# Binding a RatA family toxin, one mutant at a time

The surface in question spans a target helix rich in leucine and alanine, neighbouring strands with both nonpolar and charged side chains, and several loops. It belongs to a type II toxin-antitoxin RatA family toxin from Rhodospirillales, and a 69-residue minibinder covers it with two helices.

Target sequence: MTTHRETRFVLVPTEHLFDLVNDVERYPSYLSLWRSAHVYEREESGYYTDQEIGLGPIRESFRTHTIFERPSSIDVTSIDPLFKRFHIRWDFTTVRSGTRVVIALTWAVHSRLLQHAIDAALPMTTKRMVVAFEEEARRLRPRSVGSQASPAEKS

Starting binder: NEELSEEEREEIERKEKLLEKLLKELEEEFEEYKKKNGEGGDDEIAKQYKSAINIFKILLYQLMEMRKQ

Co-folded model of the target and the binder:
Amino acid sequence: MTTHRETRFVLVPTEHLFDLVNDVERYPSYLSLWRSAHVYEREESGYYTDQEIGLGPIRESFRTHTIFERPSSIDVTSIDPLFKRFHIRWDFTTVRSGTRVVIALTWAVHSRLLQHAIDAALPMTTKRMVVAFEEEARRLRPRSVGSQASPAEKS
Amino acid sequence: NEELSEEEREEIERKEKLLEKLLKELEEEFEEYKKKNGEGGDDEIAKQYKSAINIFKILLYQLMEMRKQ
Repeated sequence: MTTHRETRFVLVPTEHLFDLVNDVERYPSYLSLWRSAHVYEREESGYYTDQEIGLGPIRESFRTHTIFERPSSIDVTSIDPLFKRFHIRWDFTTVRSGTRVVIALTWAVHSRLLQHAIDAALPMTTKRMVVAFEEEARRLRPRSVGSQASPAEKS
Repeated sequence: NEELSEEEREEIERKEKLLEKLLKELEEEFEEYKKKNGEGGDDEIAKQYKSAINIFKILLYQLMEMRKQ
């Protein structure tokens, strides 16, 4: 079982960032790995998803259960047979100039080879996804007069 | 100057090579499984091998994209 944790400071309002991360059906429009996402069985503080990631002809589907407390936390679990455990915890905290985001991932799989692969790649992939969320959040917020696009922003 | 340092690119490249090696091992394990069971590739264990192989390929692609940035 492996755990990875990241902290990032994002210059957008907390509610805005929370709502972006919690809007899973929009992921395919700005996360290039995502092919489709469908939310179902919505309740007051939770929902289920069917998601598909892909790369050319390679496709992998997975199901998640989400529980959330707006705007402070999101908990995502997977029950796919490939995983013994898969959990993502998002924590959003308002700070002076934006939002402090803490992401904690825990995963375990049955295959040792797959475990090594995920251990090697998932932390860097997670960083890339968080950057993509930040870029999308900035793109969607109303621009202040005189604000400039960052040349370091990546699609 | 935080794109990727040369050290970071080298670390990603080492991870790519590790994943390529592990993917080959997984593919060989799946081929061995198929030989022992004499089946096509439609049972639950075969489906798990296929899914794991696909996940490896996706992860490898992600690392390759990061290295080229």

All structures and binding effects here, however plausible, are computed rather than measured. Each mutant is made from, and compared with, the best design so far, called the reference. Mutations always refer to the binder.

## E29R

Problem: What is the expected affinity change for E29R?

Solution: None to speak of, so the starting design remains the reference. In binder helix 1, Glu29 grazes target Leu113, while arginine rests against it. Binder Ile55 and Gln62 also reach target Leu82 and Leu33, respectively, without evident benefit.

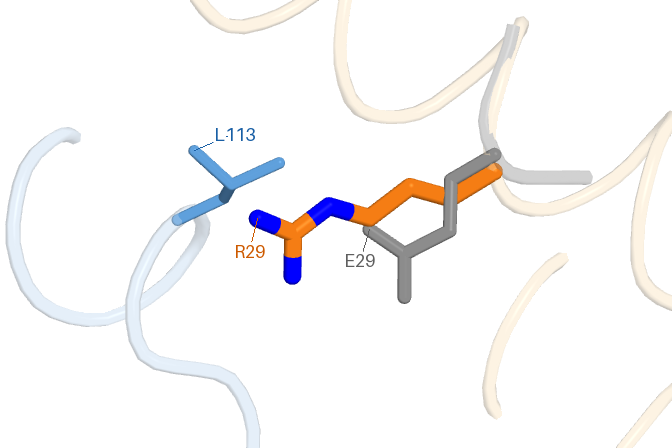
E29R beside target Leu113, with the old side chain gray, the new one orange and target residues blue. Each close-up shows one of several predicted models, with close polar atoms joined by dashes; the description keeps to bonds found in a majority of the models.

## A52S

Problem: Up, down or flat: how does A52S affect predicted binding?

Solution: Up, and this mutant becomes the reference. In helix 2, Ala52 only brushes target Leu114, whereas serine sits against it. The small added hydroxyl may improve the fit without crowding.

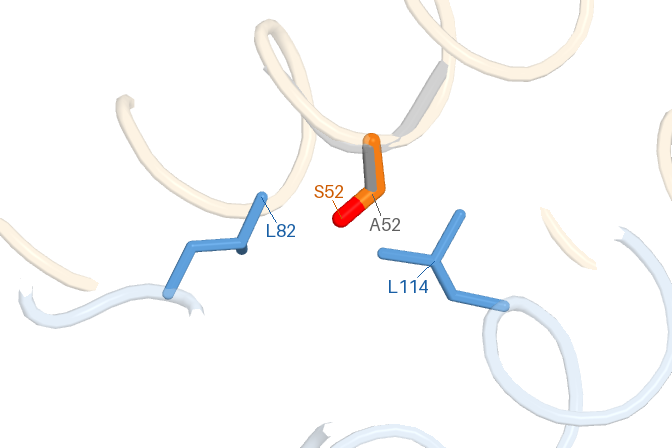
A52S with target Leu82 and Leu114.

## S51Y

Problem: Determine whether S51Y retains, exceeds or falls short of the reference's predicted binding.

Solution: It falls short and is dropped. Ser51, in helix 2, hydrogen-bonds to target Glu60. Tyrosine instead lies against Glu60 and Leu82 and bonds to the backbone of target Ser61. Binder Lys15 meanwhile loses its hydrogen bond to the backbone of target Ala120. The new contacts apparently fail to repay the lost ones.

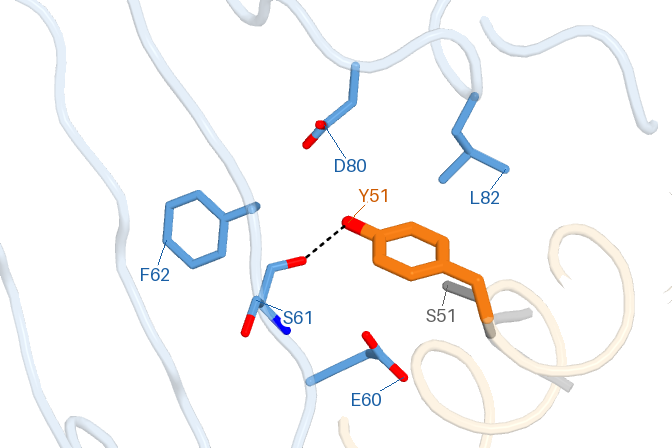
S51Y with target Glu60, Ser61, Asp80 and Leu82.

## I58F

Problem: Can I58F be regarded as beneficial for modelled engagement of the target?

Solution: Yes, greatly, and it is carried forward. Binder Ile58, in helix 2, contacts target Leu33, Ile53, Leu55 and Ile58. Phenylalanine keeps these and extends to Gly54, Arg59 and Glu60, while binder Tyr61 gains target Leu33. The broad ring probably covers this largely nonpolar patch more completely.

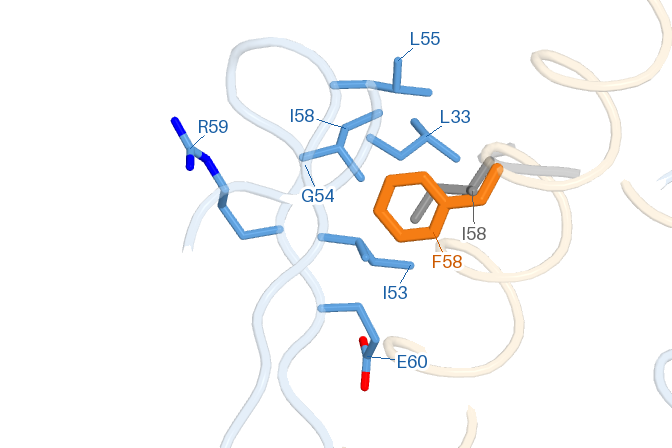
I58F with target Leu33, Ile53, Gly54, Leu55, Ile58, Arg59 and Glu60.

## S52F and Q62H

Problem: What affinity change is expected from S52F with Q62H?

Solution: A large decrease, so the reference stands. Both sites are in helix 2, where Ser52 now skims target Leu82, Ser111 and Leu114, and Gln62 meets Leu33 and Thr125. The mutant cannot be placed reliably on the target. Crowding by either ring is possible, but neither is tested alone.

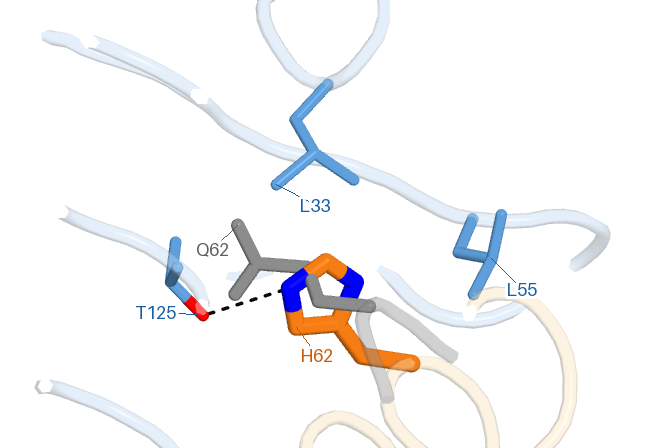
Q62H with target Leu33, Leu55 and Thr125.

## S51R and M64I

Problem: Is predicted binding up, down or flat with S51R and M64I?

Solution: Up, and both enter the reference. Ser51 hydrogen-bonds to target Glu60 and touches Leu82. Arginine keeps Leu82, forms salt bridges with Glu60 and Asp80, and bonds to the Ser61 backbone. Binder Leu59 also gains target Trp107. Position 64, in the same helix, has no lasting target contact before or after. Charge pairing is the likelier explanation, though the two mutations are not separated.

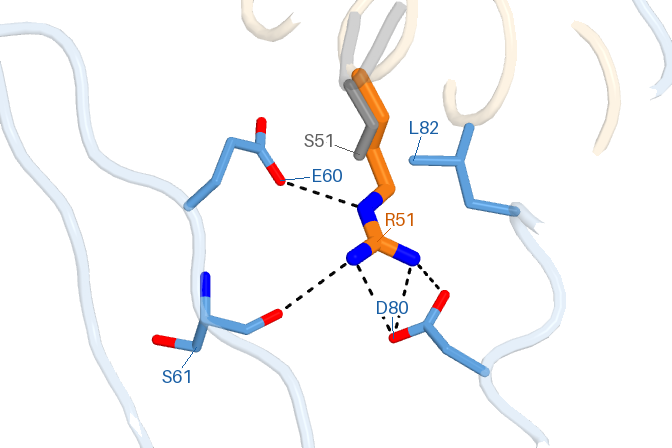
S51R with target Glu60, Ser61, Asp80 and Leu82.

## N1S

Problem: Does N1S retain, exceed or fall short of the reference's computed binding?

Solution: It retains it, and the reference is unchanged. At the binder's N-terminal loop, asparagine and serine alike make only glancing contact with target Glu135, so little seems to be at stake.

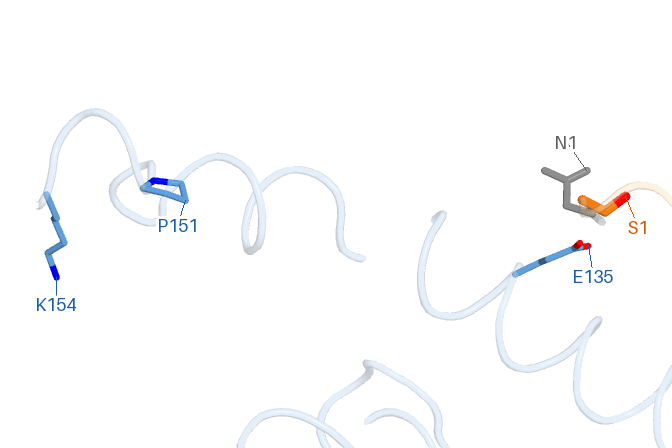
N1S with target Glu135, Pro151 and Lys154.

## Q48L and S52L

Problem: Are Q48L and S52L together predicted to benefit target engagement?

Solution: No, they are strongly detrimental and are discarded. Gln48, in helix 2, hydrogen-bonds to the backbone of target Pro81, which a leucine side chain cannot do. Ser52 lies lightly against target Leu82, Ser111 and Leu114. No dependable bound arrangement emerges. Bulk at position 52 is again a suspect, though again it comes with another mutation.

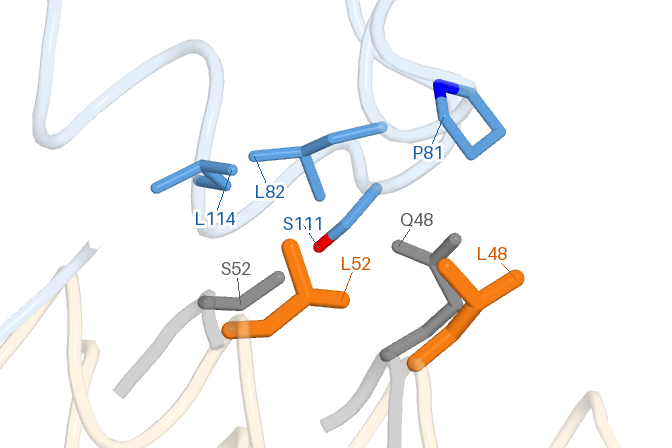
S52L and Q48L with target Pro81, Leu82, Ser111 and Leu114.

## E2R, E11M, R51Q and F56L

Problem: What is the expected affinity change for E2R, E11M, R51Q and F56L combined?

Solution: A large decrease, and none is kept. Gln51 still hydrogen-bonds to target Glu60 but lacks arginine's salt bridges and its bond to Ser61. In the same helix, Phe56 contacts target Leu113, Leu114 and Ala117, whereas leucine keeps only Ala117. In helix 1, Met11 has less contact with target Met124 than Glu11 does, and loop position 2 makes no sustained contact either way. Binder contacts with target Trp107 also vanish. Several losses may be adding up.

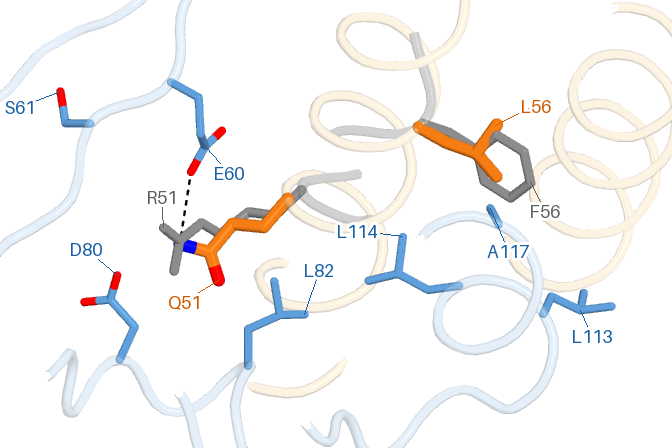
R51Q and F56L with target Glu60, Asp80, Leu113, Leu114 and Ala117.

## E11L, L19M, R51Y and Q62H

Problem: Up, down or flat: where do E11L, L19M, R51Y and Q62H take predicted binding?

Solution: Sharply down, leaving the reference in place. In the reference, Glu11 and Leu19 of helix 1 meet target Met124 and Ala117, Arg51 pairs with Glu60 and Asp80, and Gln62 touches Leu33 and Thr125. The mutant's position on the target is too uncertain to read contacts from. Tyrosine cannot supply the salt bridges, but any of the four mutations may contribute.

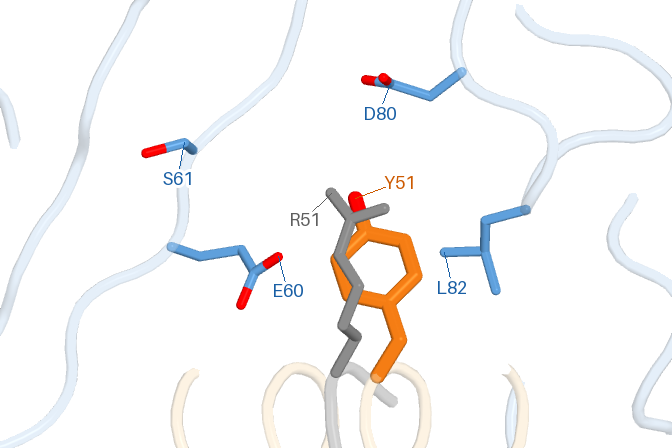
R51Y with target Glu60, Ser61, Asp80 and Leu82.

## Q62V

Problem: Determine whether Q62V retains, exceeds or falls short of the reference's modelled binding.

Solution: It falls short and is set aside. Gln62 contacts target Leu33 and Thr125, and its backbone hydrogen-bonds to Arg128. Valine keeps only Leu33. Binder helix 1 also loses contacts with target Leu113, Ala117 and Met124. Valine branches close to the backbone and suits helices poorly, which may disturb how the binder sits.

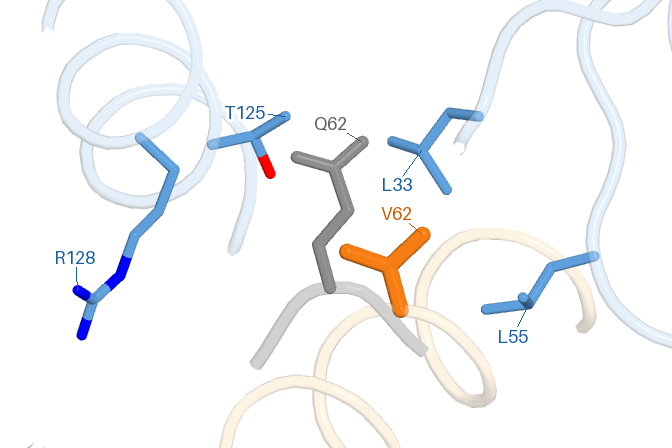
Q62V with target Leu33, Leu55, Thr125 and Arg128.

## L59I

Problem: Can L59I be considered beneficial for predicted engagement?

Solution: No, it is detrimental, so leucine stays. From helix 2, Leu59 reaches target Trp107, Ala117, Ile118 and Ala121. Isoleucine misses Trp107 and Ala121, and binder Glu11 and Lys15 lose target Met124. The two side chains are isomers, so shape probably matters as well as hydrophobicity.

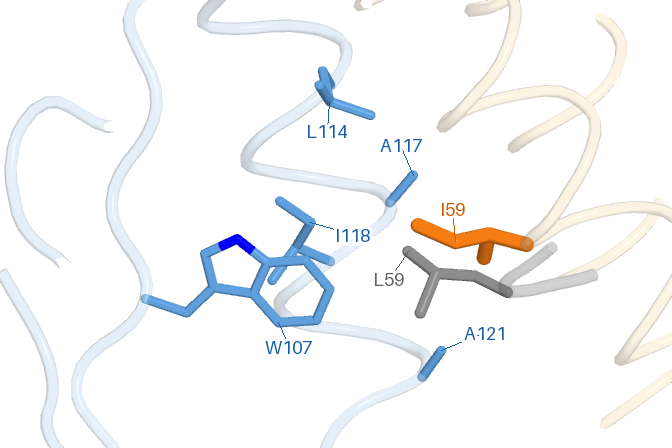
L59I with target Trp107, Ala117, Ile118 and Ala121.

## R51L and F58Y

Problem: How is affinity expected to change with R51L and F58Y?

Solution: It decreases greatly, and neither is adopted. The modelling finds no trustworthy complex. Leucine removes the charge that pairs with target Glu60 and Asp80, while tyrosine brings a hydroxyl to the nonpolar patch around target Leu33 and Ile53. Either could be costly.

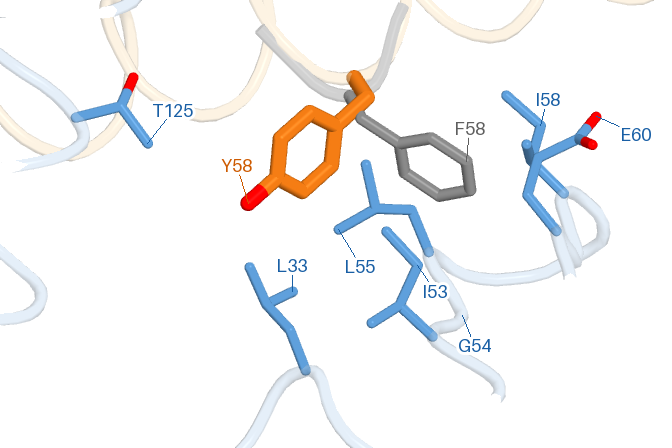
F58Y with target Leu33, Ile53, Leu55 and Ile58.

## N1D, S52D, F58K and Y61M

Problem: Is computed binding up, down or flat with N1D, S52D, F58K and Y61M?

Solution: Far down, so the reference holds. Asp1 puts a negative charge near target Glu135, and Asp52 presses one against Leu114. Of the ring's partners, Lys58 keeps only target Ile53 and Ile58. In helix 2, Met61 keeps tyrosine's contact with target Leu55 but trades Leu33 for Ile58. Charges on nonpolar surfaces plausibly outweigh the new hydrogen bonds to target Arg59 and Thr125, though individual effects are unresolved.

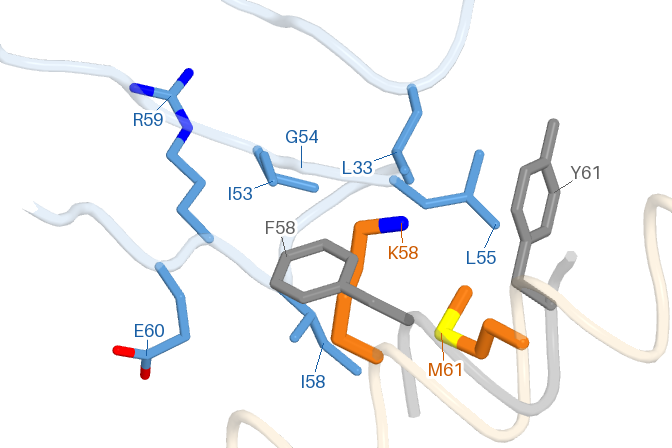
F58K and Y61M with target Leu33, Ile53, Leu55 and Ile58.

## F58V

Problem: Does F58V retain, exceed or fall short of the reference's predicted binding?

Solution: It falls far short, and phenylalanine stays. Valine reaches only target Leu33 and Ile58, and binder Ile55 and Leu59 lose target Trp107. With isoleucine also well behind phenylalanine, this patch appears to need a large nonpolar side chain.

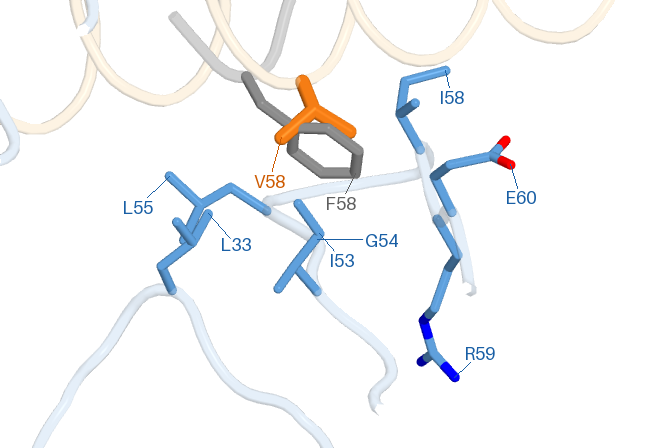
F58V with target Leu33, Ile53, Gly54, Leu55, Ile58, Arg59 and Glu60.

## N1S, F56I, Q62A and M66I

Problem: Can N1S, F56I, Q62A and M66I together be regarded as beneficial for modelled engagement?

Solution: Yes, and all four join the reference. Ser1 stays marginal beside target Glu135. Ile56 gives up target Leu113 but keeps Leu114 and Ala117. Ala62 keeps only Leu33, while Ile66, late in helix 2, adds Thr125 to methionine's contacts with Met124 and Arg128. Binder Asn54 gains a hydrogen bond to the backbone of target Arg59.

Alanine gives up the same partners that valine did at position 62, so those losses alone do not decide the outcome. Its helix-friendly shape, or Ile66 taking over Thr125, may help, but no single mutation can be credited.

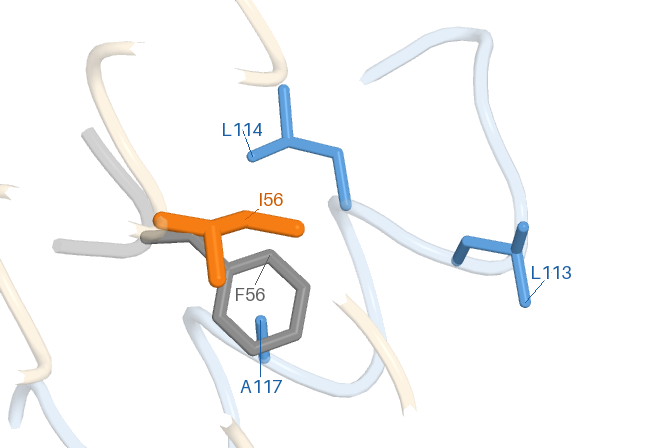
F56I with target Leu113, Leu114 and Ala117.

## Q48K

Problem: What affinity change is expected for Q48K?

Solution: None of note, so glutamine stays. In this reference, Gln48 only grazes target Pro81 and Leu82, and lysine grazes Leu82 alone. Binder Arg51 gains target Leu82 while Asn54 loses some contact with Glu60. Position 48 seems peripheral here.

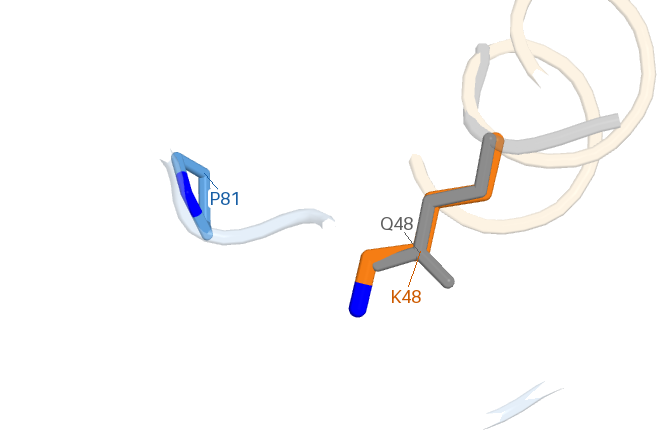
Q48K with target Pro81.

## L4V

Problem: Up, down or flat: how does L4V affect predicted binding?

Solution: Flat, and the reference is kept. Leu4, in the N-terminal loop, has a faint contact with target Arg128 that the shorter valine does not maintain. That contact probably contributes little.

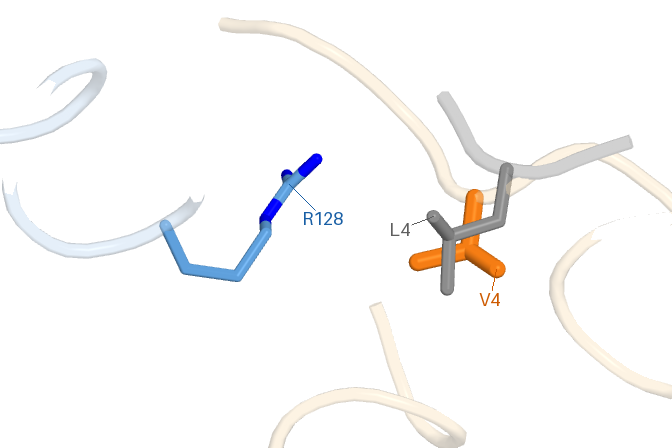
L4V with target Arg128.

## What this target wants from a binder

The best design carries N1S, S51R, A52S, F56I, I58F, Q62A, M64I and M66I. It is predicted to bind far better than the start, with a confidently modelled interface.

Final binder: SEELSEEEREEIERKEKLLEKLLKELEEEFEEYKKKNGEGGDDEIAKQYKRSINIIKFLLYALIEIRKQ

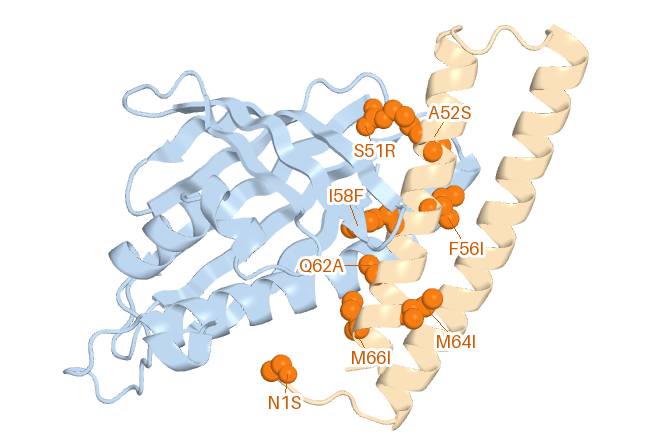
The final complex, with the target pale blue, the binder pale orange and side chains that differ from the start as orange spheres.

The predictions favor an interface carried mainly by binder helix 2. The clearest preference is phenylalanine at 58, over the patch around target Leu33, Ile53 and Ile58. Leucine at 59 suits target Ile118 and Ala121, and a small serine at 52 suits Leu114. Arginine at 51, paired with target Glu60 and Asp80, is favored too, although it arrives with another mutation.

Ile56, Ala62 and Ile66 are supported only as a group. From helix 1, binder Leu19, Leu22 and Leu26 add nonpolar cover over target Leu113, His116 and Ala117, while the single mutations at 1, 4, 29 and 48 make little predicted difference.

The predictions disfavor smaller aliphatic residues at 58, isoleucine at 59, valine at 62 and tyrosine at 51. With less certainty, because the evidence comes from combined mutations, they also argue against bulk or negative charge at 52, lysine or tyrosine at 58, histidine at 62, and removing the positive charge at 51.